# Designing a minibinder against Thiothrix nicotinamide-nucleotide amidase

The target is nicotinamide-nucleotide amidase from Thiothrix, or possibly one domain of it: MEANALYKLAEQLGQVLSAAEYRLVTAESCTGGGIAKICTEVAGSSAWFDCAWVTYSNQSKQDLLGVSAQTLLEHGAVSEATVVEMVQGALKRAKAQVAIAVSGIAGPTGGTVYKPVGAVCIAWLIVGQEVQAKTFYFQGDRSKIRDSAVAEALRYLLSLLQ

The starting binder has 88 residues: MEEVKKLFKEKGLEKWKLALFSGNGHLFAGAMDMEDTDRQVVIQLPGEAPPSPYRYISPEELEMTPEELVNAVKKAIEEGKGPVGDEH

Predicted starting complex, target first:
Amino acid sequence: MEANALYKLAEQLGQVLSAAEYRLVTAESCTGGGIAKICTEVAGSSAWFDCAWVTYSNQSKQDLLGVSAQTLLEHGAVSEATVVEMVQGALKRAKAQVAIAVSGIAGPTGGTVYKPVGAVCIAWLIVGQEVQAKTFYFQGDRSKIRDSAVAEALRYLLSLLQ
Amino acid sequence: MEEVKKLFKEKGLEKWKLALFSGNGHLFAGAMDMEDTDRQVVIQLPGEAPPSPYRYISPEELEMTPEELVNAVKKAIEEGKGPVGDEH
């Protein structure tokens, strides 16, 4: 995903969120803050972007976002169950209306036959609506997988808002 | 899982818990230190499962004894097998 394409997604998202008077929070892991970074590249983003957590360790997911140890044991950090708890935890702790959570295996190591490199779980939560969660299998190297995850996180949120 | 819990305690792993699961025809054990959840291992176990989505299984479904299972997990912990998740 080209940087210009990611920026345009973030810019469009900001326009839609601003029009709705919504603020966005993010809970990231494998993307390392890439969603927050591209959102804050947009001038004026303080009107619609509130805050982000980069909960890279299992312990930080628990301590900062309230992910349960049992969920991490039973499903692993890269699971729909975990990103659902991350996104709920983020929205609960912020004065915002929209949240995204991401956890995945960007590689080049860390994959298994069951959860290969490129497996990324994403959750979206809009206040008053049910949590949406999906699992993706992106191709490419670590950088490409992370960029693809950022793009899809923004793209699908746009579709939910329009 | 009571026998596994007892064996964990006997081997100095009393804070650890085990999850057994299958997916894509393979069997796995995941173990995690519940006081430091970044200390974890996932190992593939011998045997096959039906081709099916992810599901939890019990130790009685394995082709190994509780002792063999715990010994395999302990070995993986000592060897520093990588965590499942966002690892680089």

At the site, two binder strands lie against target Leu73, on a helix, and target Val113 and Tyr114, on a loop. Binder Thr37 and Asp38 meet a polar patch around target Asn58 and Gln62. Binder Tyr54 and Tyr56 reach target Glu74, while the binder's tail approaches target Ser29 and Lys61.

All structures and outcomes here are computed predictions, and nothing has been measured. Each mutant is built from and compared with the parent, meaning the best design so far.

## 1. T37I

If T37I were adopted, would it be worth keeping?

Prediction: No, modelled binding declines sharply. Binder Thr37 hydrogen-bonds to target Gln62 and, through its backbone, to target Asn58. Isoleucine is similarly branched but has no hydroxyl, which may be what this polar patch needs. The mutant cannot be placed reliably, so its contacts are unknown.

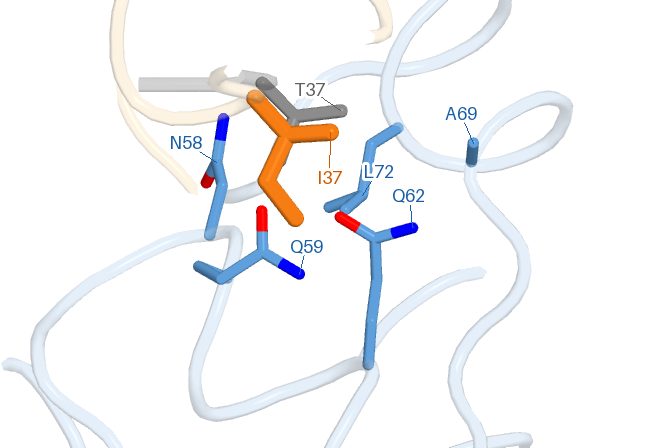
T37I overlaid on the parent's pose, with the old side chain gray, the new one orange, and target Asn58, Gln59 and Gln62 blue. Dashes in these pictures mark polar contacts in a single prediction; a bond that most other predictions lack is treated as absent in the text.

## 2. Y56L

Does Y56L raise, lower or preserve binding?

Prediction: It raises computed binding greatly, and this mutant becomes the parent. Binder Tyr56 hydrogen-bonds to the backbone of target Glu74 and His75. Leucine gives up those bonds but still rests on Glu74, while binder Tyr54 gains contact with target His75 and the tail with target Ala77 and Ser29. A side chain without the hydroxyl may let this loop settle better.

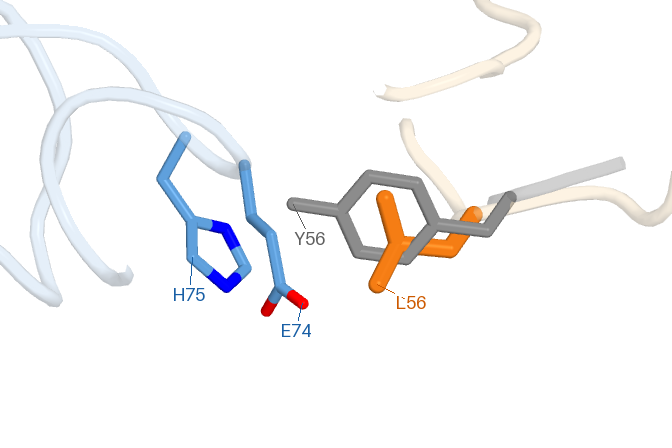
Y56L beside target Glu74 and His75.

## 3. D86K

Would D86K hurt the binder's grip?

Prediction: No, binding is expected to hold steady, and the parent stays. In the tail, Asp86 lies against target Ala77 and Val78, whereas lysine meets target Ser57. Tolerance of a charge reversal suggests that this position is no anchor.

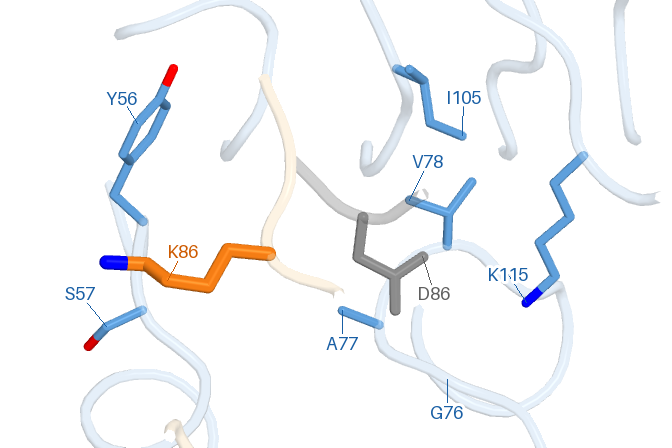
D86K with target Ser57, Ala77 and Val78.

## 4. T37P

Does T37P make this a weaker binder?

Prediction: Yes, far weaker in the model, so Thr37 stays. No dependable arrangement of the complex emerges. Proline, like isoleucine, lacks threonine's hydroxyl, and it also constrains the loop that bonds to target Asn58 and Gln62.

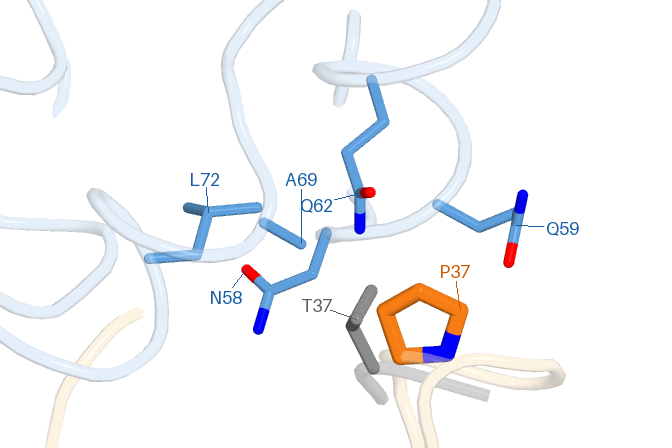
T37P near target Asn58, Gln62 and Ala69.

## 5. K17E/G30R

Does K17E/G30R compromise binding relative to the parent?

Prediction: No, predicted binding improves, and both swaps carry forward. These strand positions only graze target Leu73 beforehand, and both now pack against it. Arg30 also hydrogen-bonds to the backbone of target Leu73 and Glu74, despite the nearby positive charge of target Lys115. Backbone carbonyls near a helix end welcome donors, but either swap could be responsible.

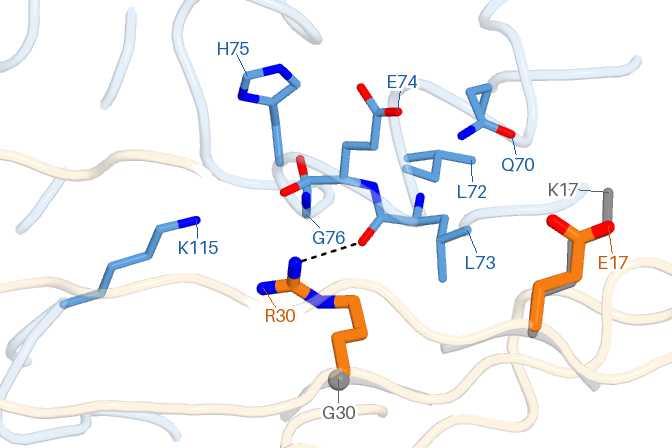
K17E/G30R with target Leu73, Glu74 and Lys115.

## 6. R30H

Is the R30H mutant a stronger binder than the parent?

Prediction: No, it is modelled as equivalent, so Arg30 stays. Histidine keeps the packing and backbone bond at target Leu73 but loses the bond to Glu74. Elsewhere, binder Asp86 gains polar contacts and binder Asn24 releases target Val113. Bonding to Leu73 may be enough here.

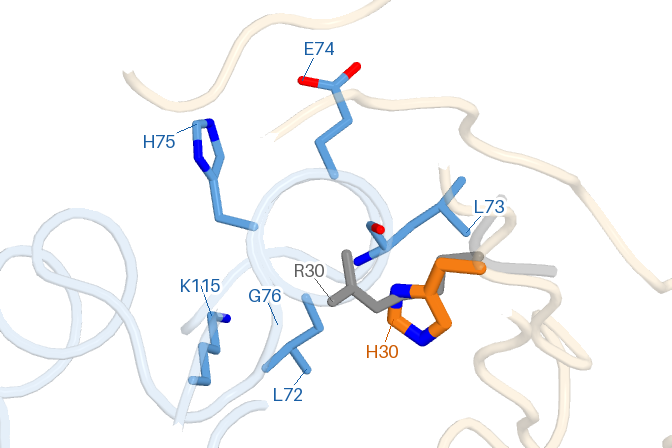
R30H beside target Leu73 and Glu74.

## 7. Y54L

Would Y54L be worth keeping for binding purposes?

Prediction: Not especially; computed binding barely changes, and Tyr54 stays. Leucine still touches target Tyr114 but gives up His75, and both it and binder Arg30 lack the parent's bonds to the target Glu74 backbone. Those bonds appear dispensable.

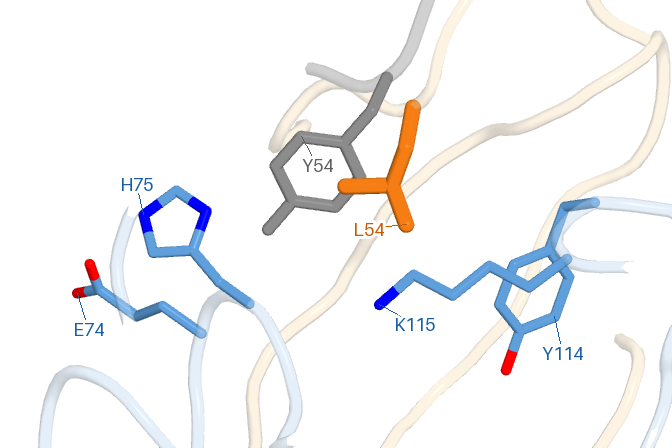
Y54L with target Glu74, His75 and Tyr114.

## 8. H88E

Is binding raised, lowered or preserved by H88E?

Prediction: It is preserved in the model, and the swap is set aside. The binder's terminal residue moves from target Tyr56 to a salt bridge with target Arg142. The new charge pair may merely offset the lost packing.

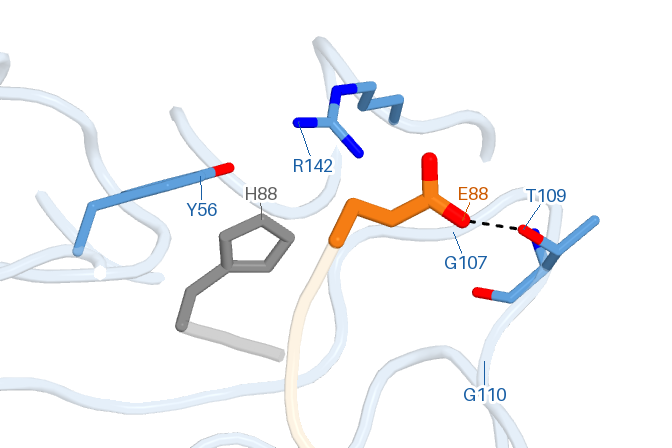
H88E with target Tyr56 and Arg142, the parent overlaid on the mutant's pose.

## 9. N24E/L56M

Would N24E/L56M loosen the binder's hold?

Prediction: No, predicted binding holds steady, and neither swap is kept. Binder loop residue 24 trades a bond to the target Val113 backbone for packing against Val113 and Tyr114, while binder Tyr54 leaves Tyr114. Met56, nonpolar like leucine, keeps the contact with target Glu74.

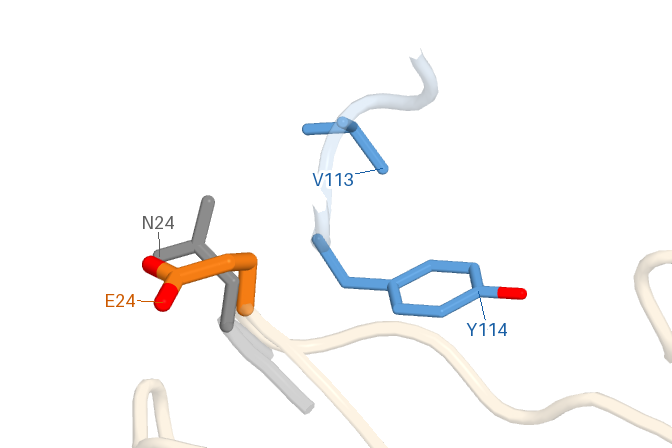
N24E beside target Val113 and Tyr114.

## 10. L56F/E87K

Does L56F/E87K weaken the binder?

Prediction: No, modelled binding is about the same, and the parent stays. Phe56 touches target His75 as well as Glu74, while binder Tyr54 loses His75. Tail residue 87 only skims the target with either charge. Since phenylalanine is tolerated in this pair, the original tyrosine's drawback may be its hydroxyl rather than its ring.

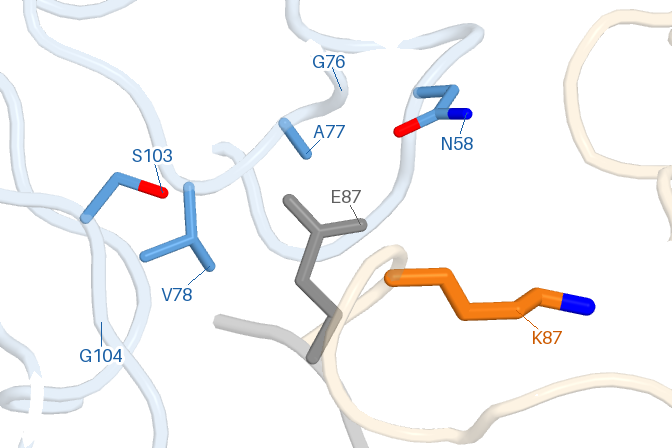
E87K near target Ala77, Val78 and Ser103.

## 11. H26Y

Does H26Y compromise binding?

Prediction: No, it is computed to match the parent, which stays. Either ring at this strand position rests on target Val113. The tail picks up contacts, including a salt bridge from Glu87 to target Lys61, without evident benefit.

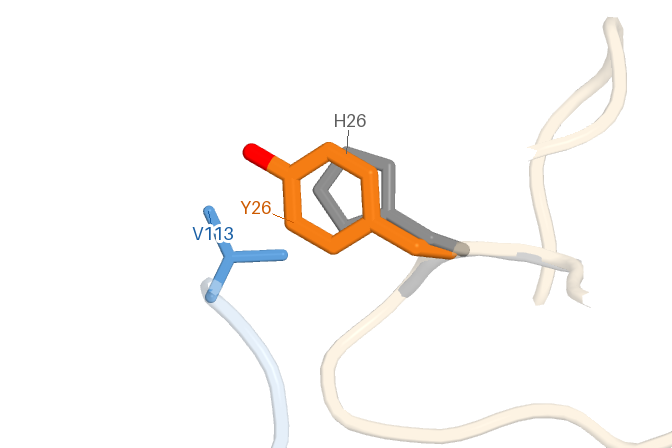
H26Y against target Val113.

## 12. E17H/F28W

Does E17H/F28W bind more strongly than the parent?

Prediction: No, expected binding is equivalent, and neither swap is kept. On the strands, His17 retains contact with target Leu73 and Trp28 with target Tyr114, although binder His26 slips off target Val113. The larger ring finds no new partner.

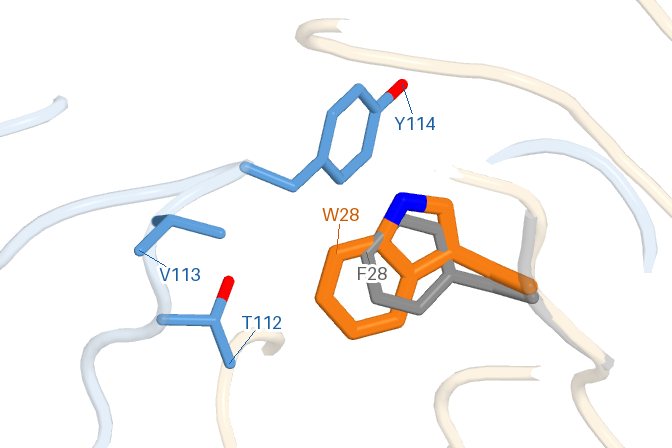
F28W beside target Thr112, Val113 and Tyr114.

## 13. E17V/Y54R

If E17V/Y54R were adopted, would it be worth keeping?

Prediction: No, modelled binding declines. Val17 still meets target Leu73, and Arg54 keeps tyrosine's contacts with target Glu74, His75 and Tyr114 while adding a hydrogen bond to His75. The contacts do not explain the loss, and neither swap can be singled out.

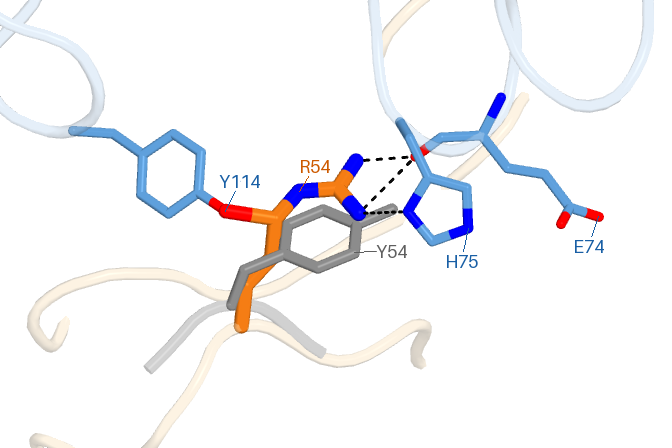
Y54R with target Glu74, His75 and Tyr114.

## 14. D86E

Does D86E raise, lower or preserve binding?

Prediction: It preserves computed binding, and Asp86 stays. Aspartate brushes target Ile105 and Gly110, while the longer glutamate brushes target Tyr56, Ala77 and Val78. Such faint, shifting contacts suggest a loosely held tail.

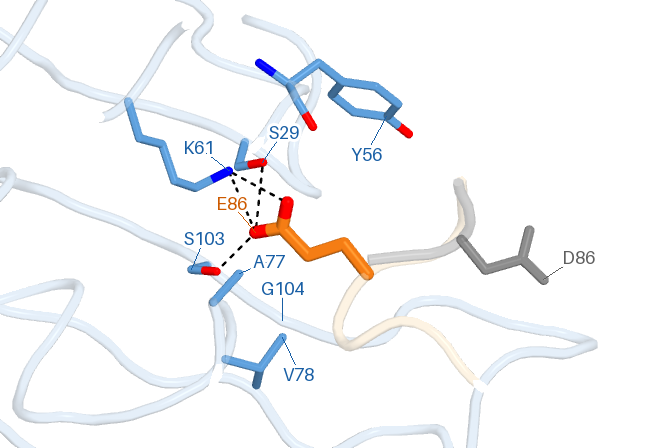
D86E near target Tyr56, Ala77 and Val78, the parent overlaid on the mutant's pose.

## 15. G23S/V84E

Would G23S/V84E hurt the binder's grip?

Prediction: No, it is predicted to improve it, and this mutant becomes the parent. On the first strand, Ser23 packs against target Tyr114, which glycine hardly reaches. In the tail, Glu84 hydrogen-bonds to the same tyrosine, where valine has no lasting contact.

Binder Val42 also joins Tyr114, and binder Glu87 gains target Ile105 and a salt bridge to Lys115, while binder Asn24 and His26 release target Val113. Enclosing Tyr114 plausibly helps, though the credit belongs to the pair.

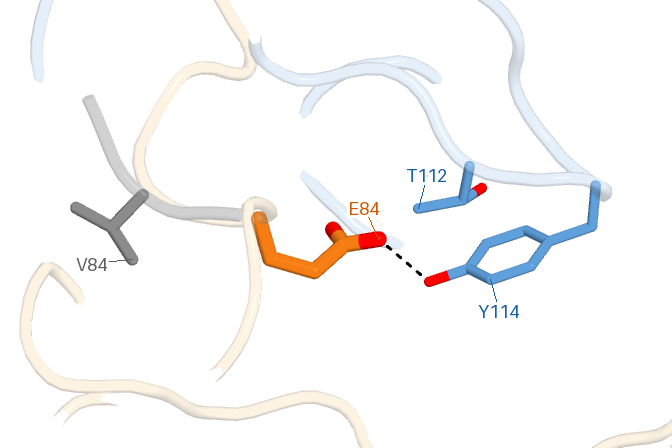
V84E with target Thr112 and Tyr114, the parent overlaid on the mutant's pose.

## 16. R30I/E87A

Does R30I/E87A make this a weaker binder?

Prediction: Yes, much weaker in the model, so the parent stays. Ile30 loses arginine's bonds to the target backbone and scarcely reaches Leu73. Ala87 still touches target Ile105 but forfeits the salt bridge to Lys115 and the bonds to the Ala77 and Val78 backbone. Either polar loss could matter, and new contacts from binder Asp86, including a salt bridge to target Arg142, do not compensate.

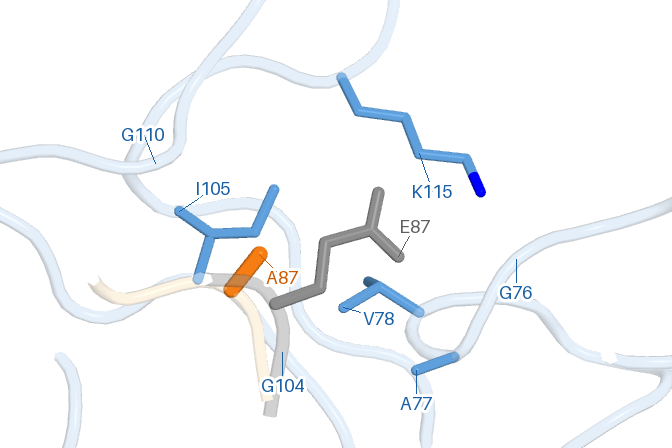
E87A with target Ala77, Val78, Ile105 and Lys115.

## 17. R30L/M32F

Does R30L/M32F compromise binding relative to the parent?

Prediction: Yes, computed binding suffers severely, and both swaps are dropped. The mutant's placement is too uncertain to read contacts from. Leucine cannot supply Arg30's side-chain hydrogen bonds, and rigid phenylalanine may fit target Leu72 and Leu73 less well than flexible Met32. Either or both could be the cause.

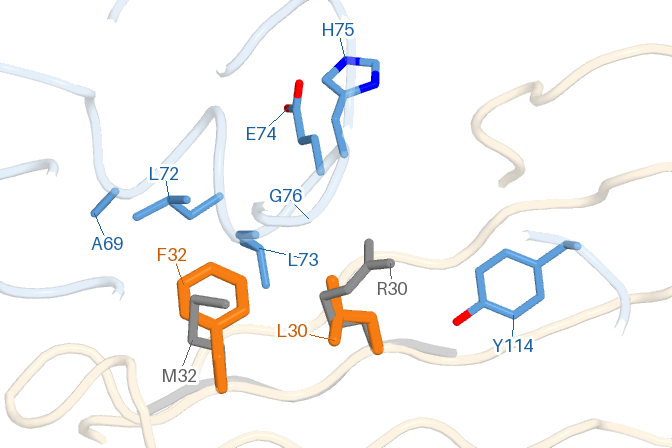
R30L/M32F overlaid on the parent's pose, near target Leu72, Leu73 and Glu74.

## 18. F21I

Is the F21I mutant a stronger binder than the parent?

Prediction: No, it is modelled as equivalent, so Phe21 stays. On the first strand, phenylalanine rests on target Tyr114, which isoleucine only grazes. Binder Val42 also leaves Tyr114, but binder Arg30 bonds to it in place of target Glu74, and binder His26 regains target Val113. These shifts may balance out.

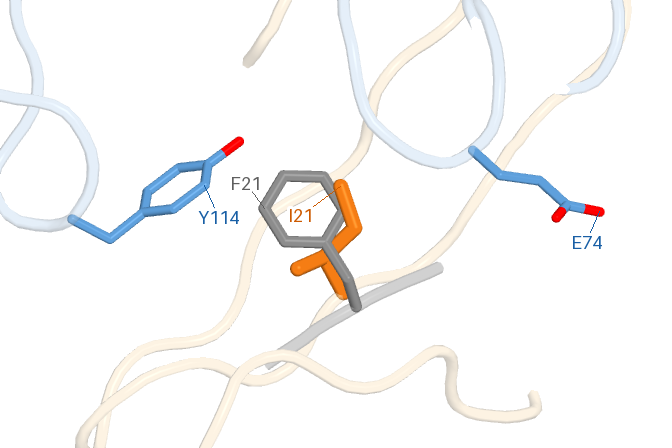
F21I beside target Glu74 and Tyr114.

## What this target wants from a binder

The best design is mutant 15, which carries K17E/G23S/G30R/Y56L/V84E and is predicted to bind far better than the start: MEEVKKLFKEKGLEKWELALFSSNGHLFARAMDMEDTDRQVVIQLPGEAPPSPYRLISPEELEMTPEELVNAVKKAIEEGKGPEGDEH

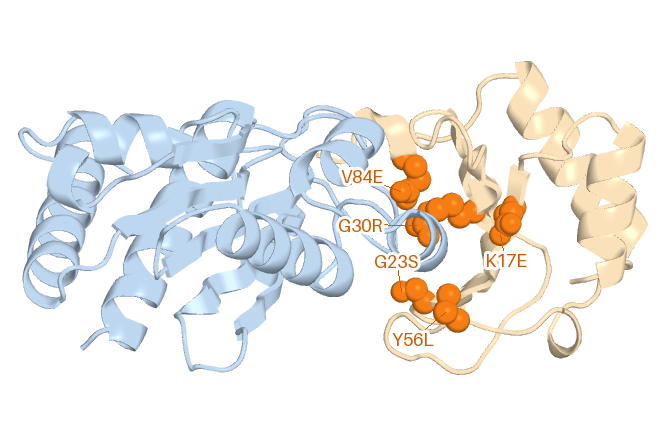
The whole final complex, with the target pale blue, the binder pale orange and the side chains that differ from the start as orange spheres.

At the polar patch around target Asn58 and Gln62, the predictions favor threonine at binder position 37. Neighboring Asp38 also bonds there, though it is untested. Along the target helix bearing Leu73 and Glu74, they favor a nonpolar residue at binder position 56 and appear to favor a hydrogen-bond donor, arginine or histidine, at 30, with Met32 packed alongside.

Around target Tyr114, they favor binder Ser23 and Glu84 together, with Glu87 reaching target Lys115. Binder positions 21, 26, 86 and 88 tolerate the swaps tried without gaining from them.

The predictions argue against isoleucine or proline at binder position 37 and tyrosine at 56. They also disfavor E17V/Y54R, R30I/E87A and R30L/M32F, although only as pairs.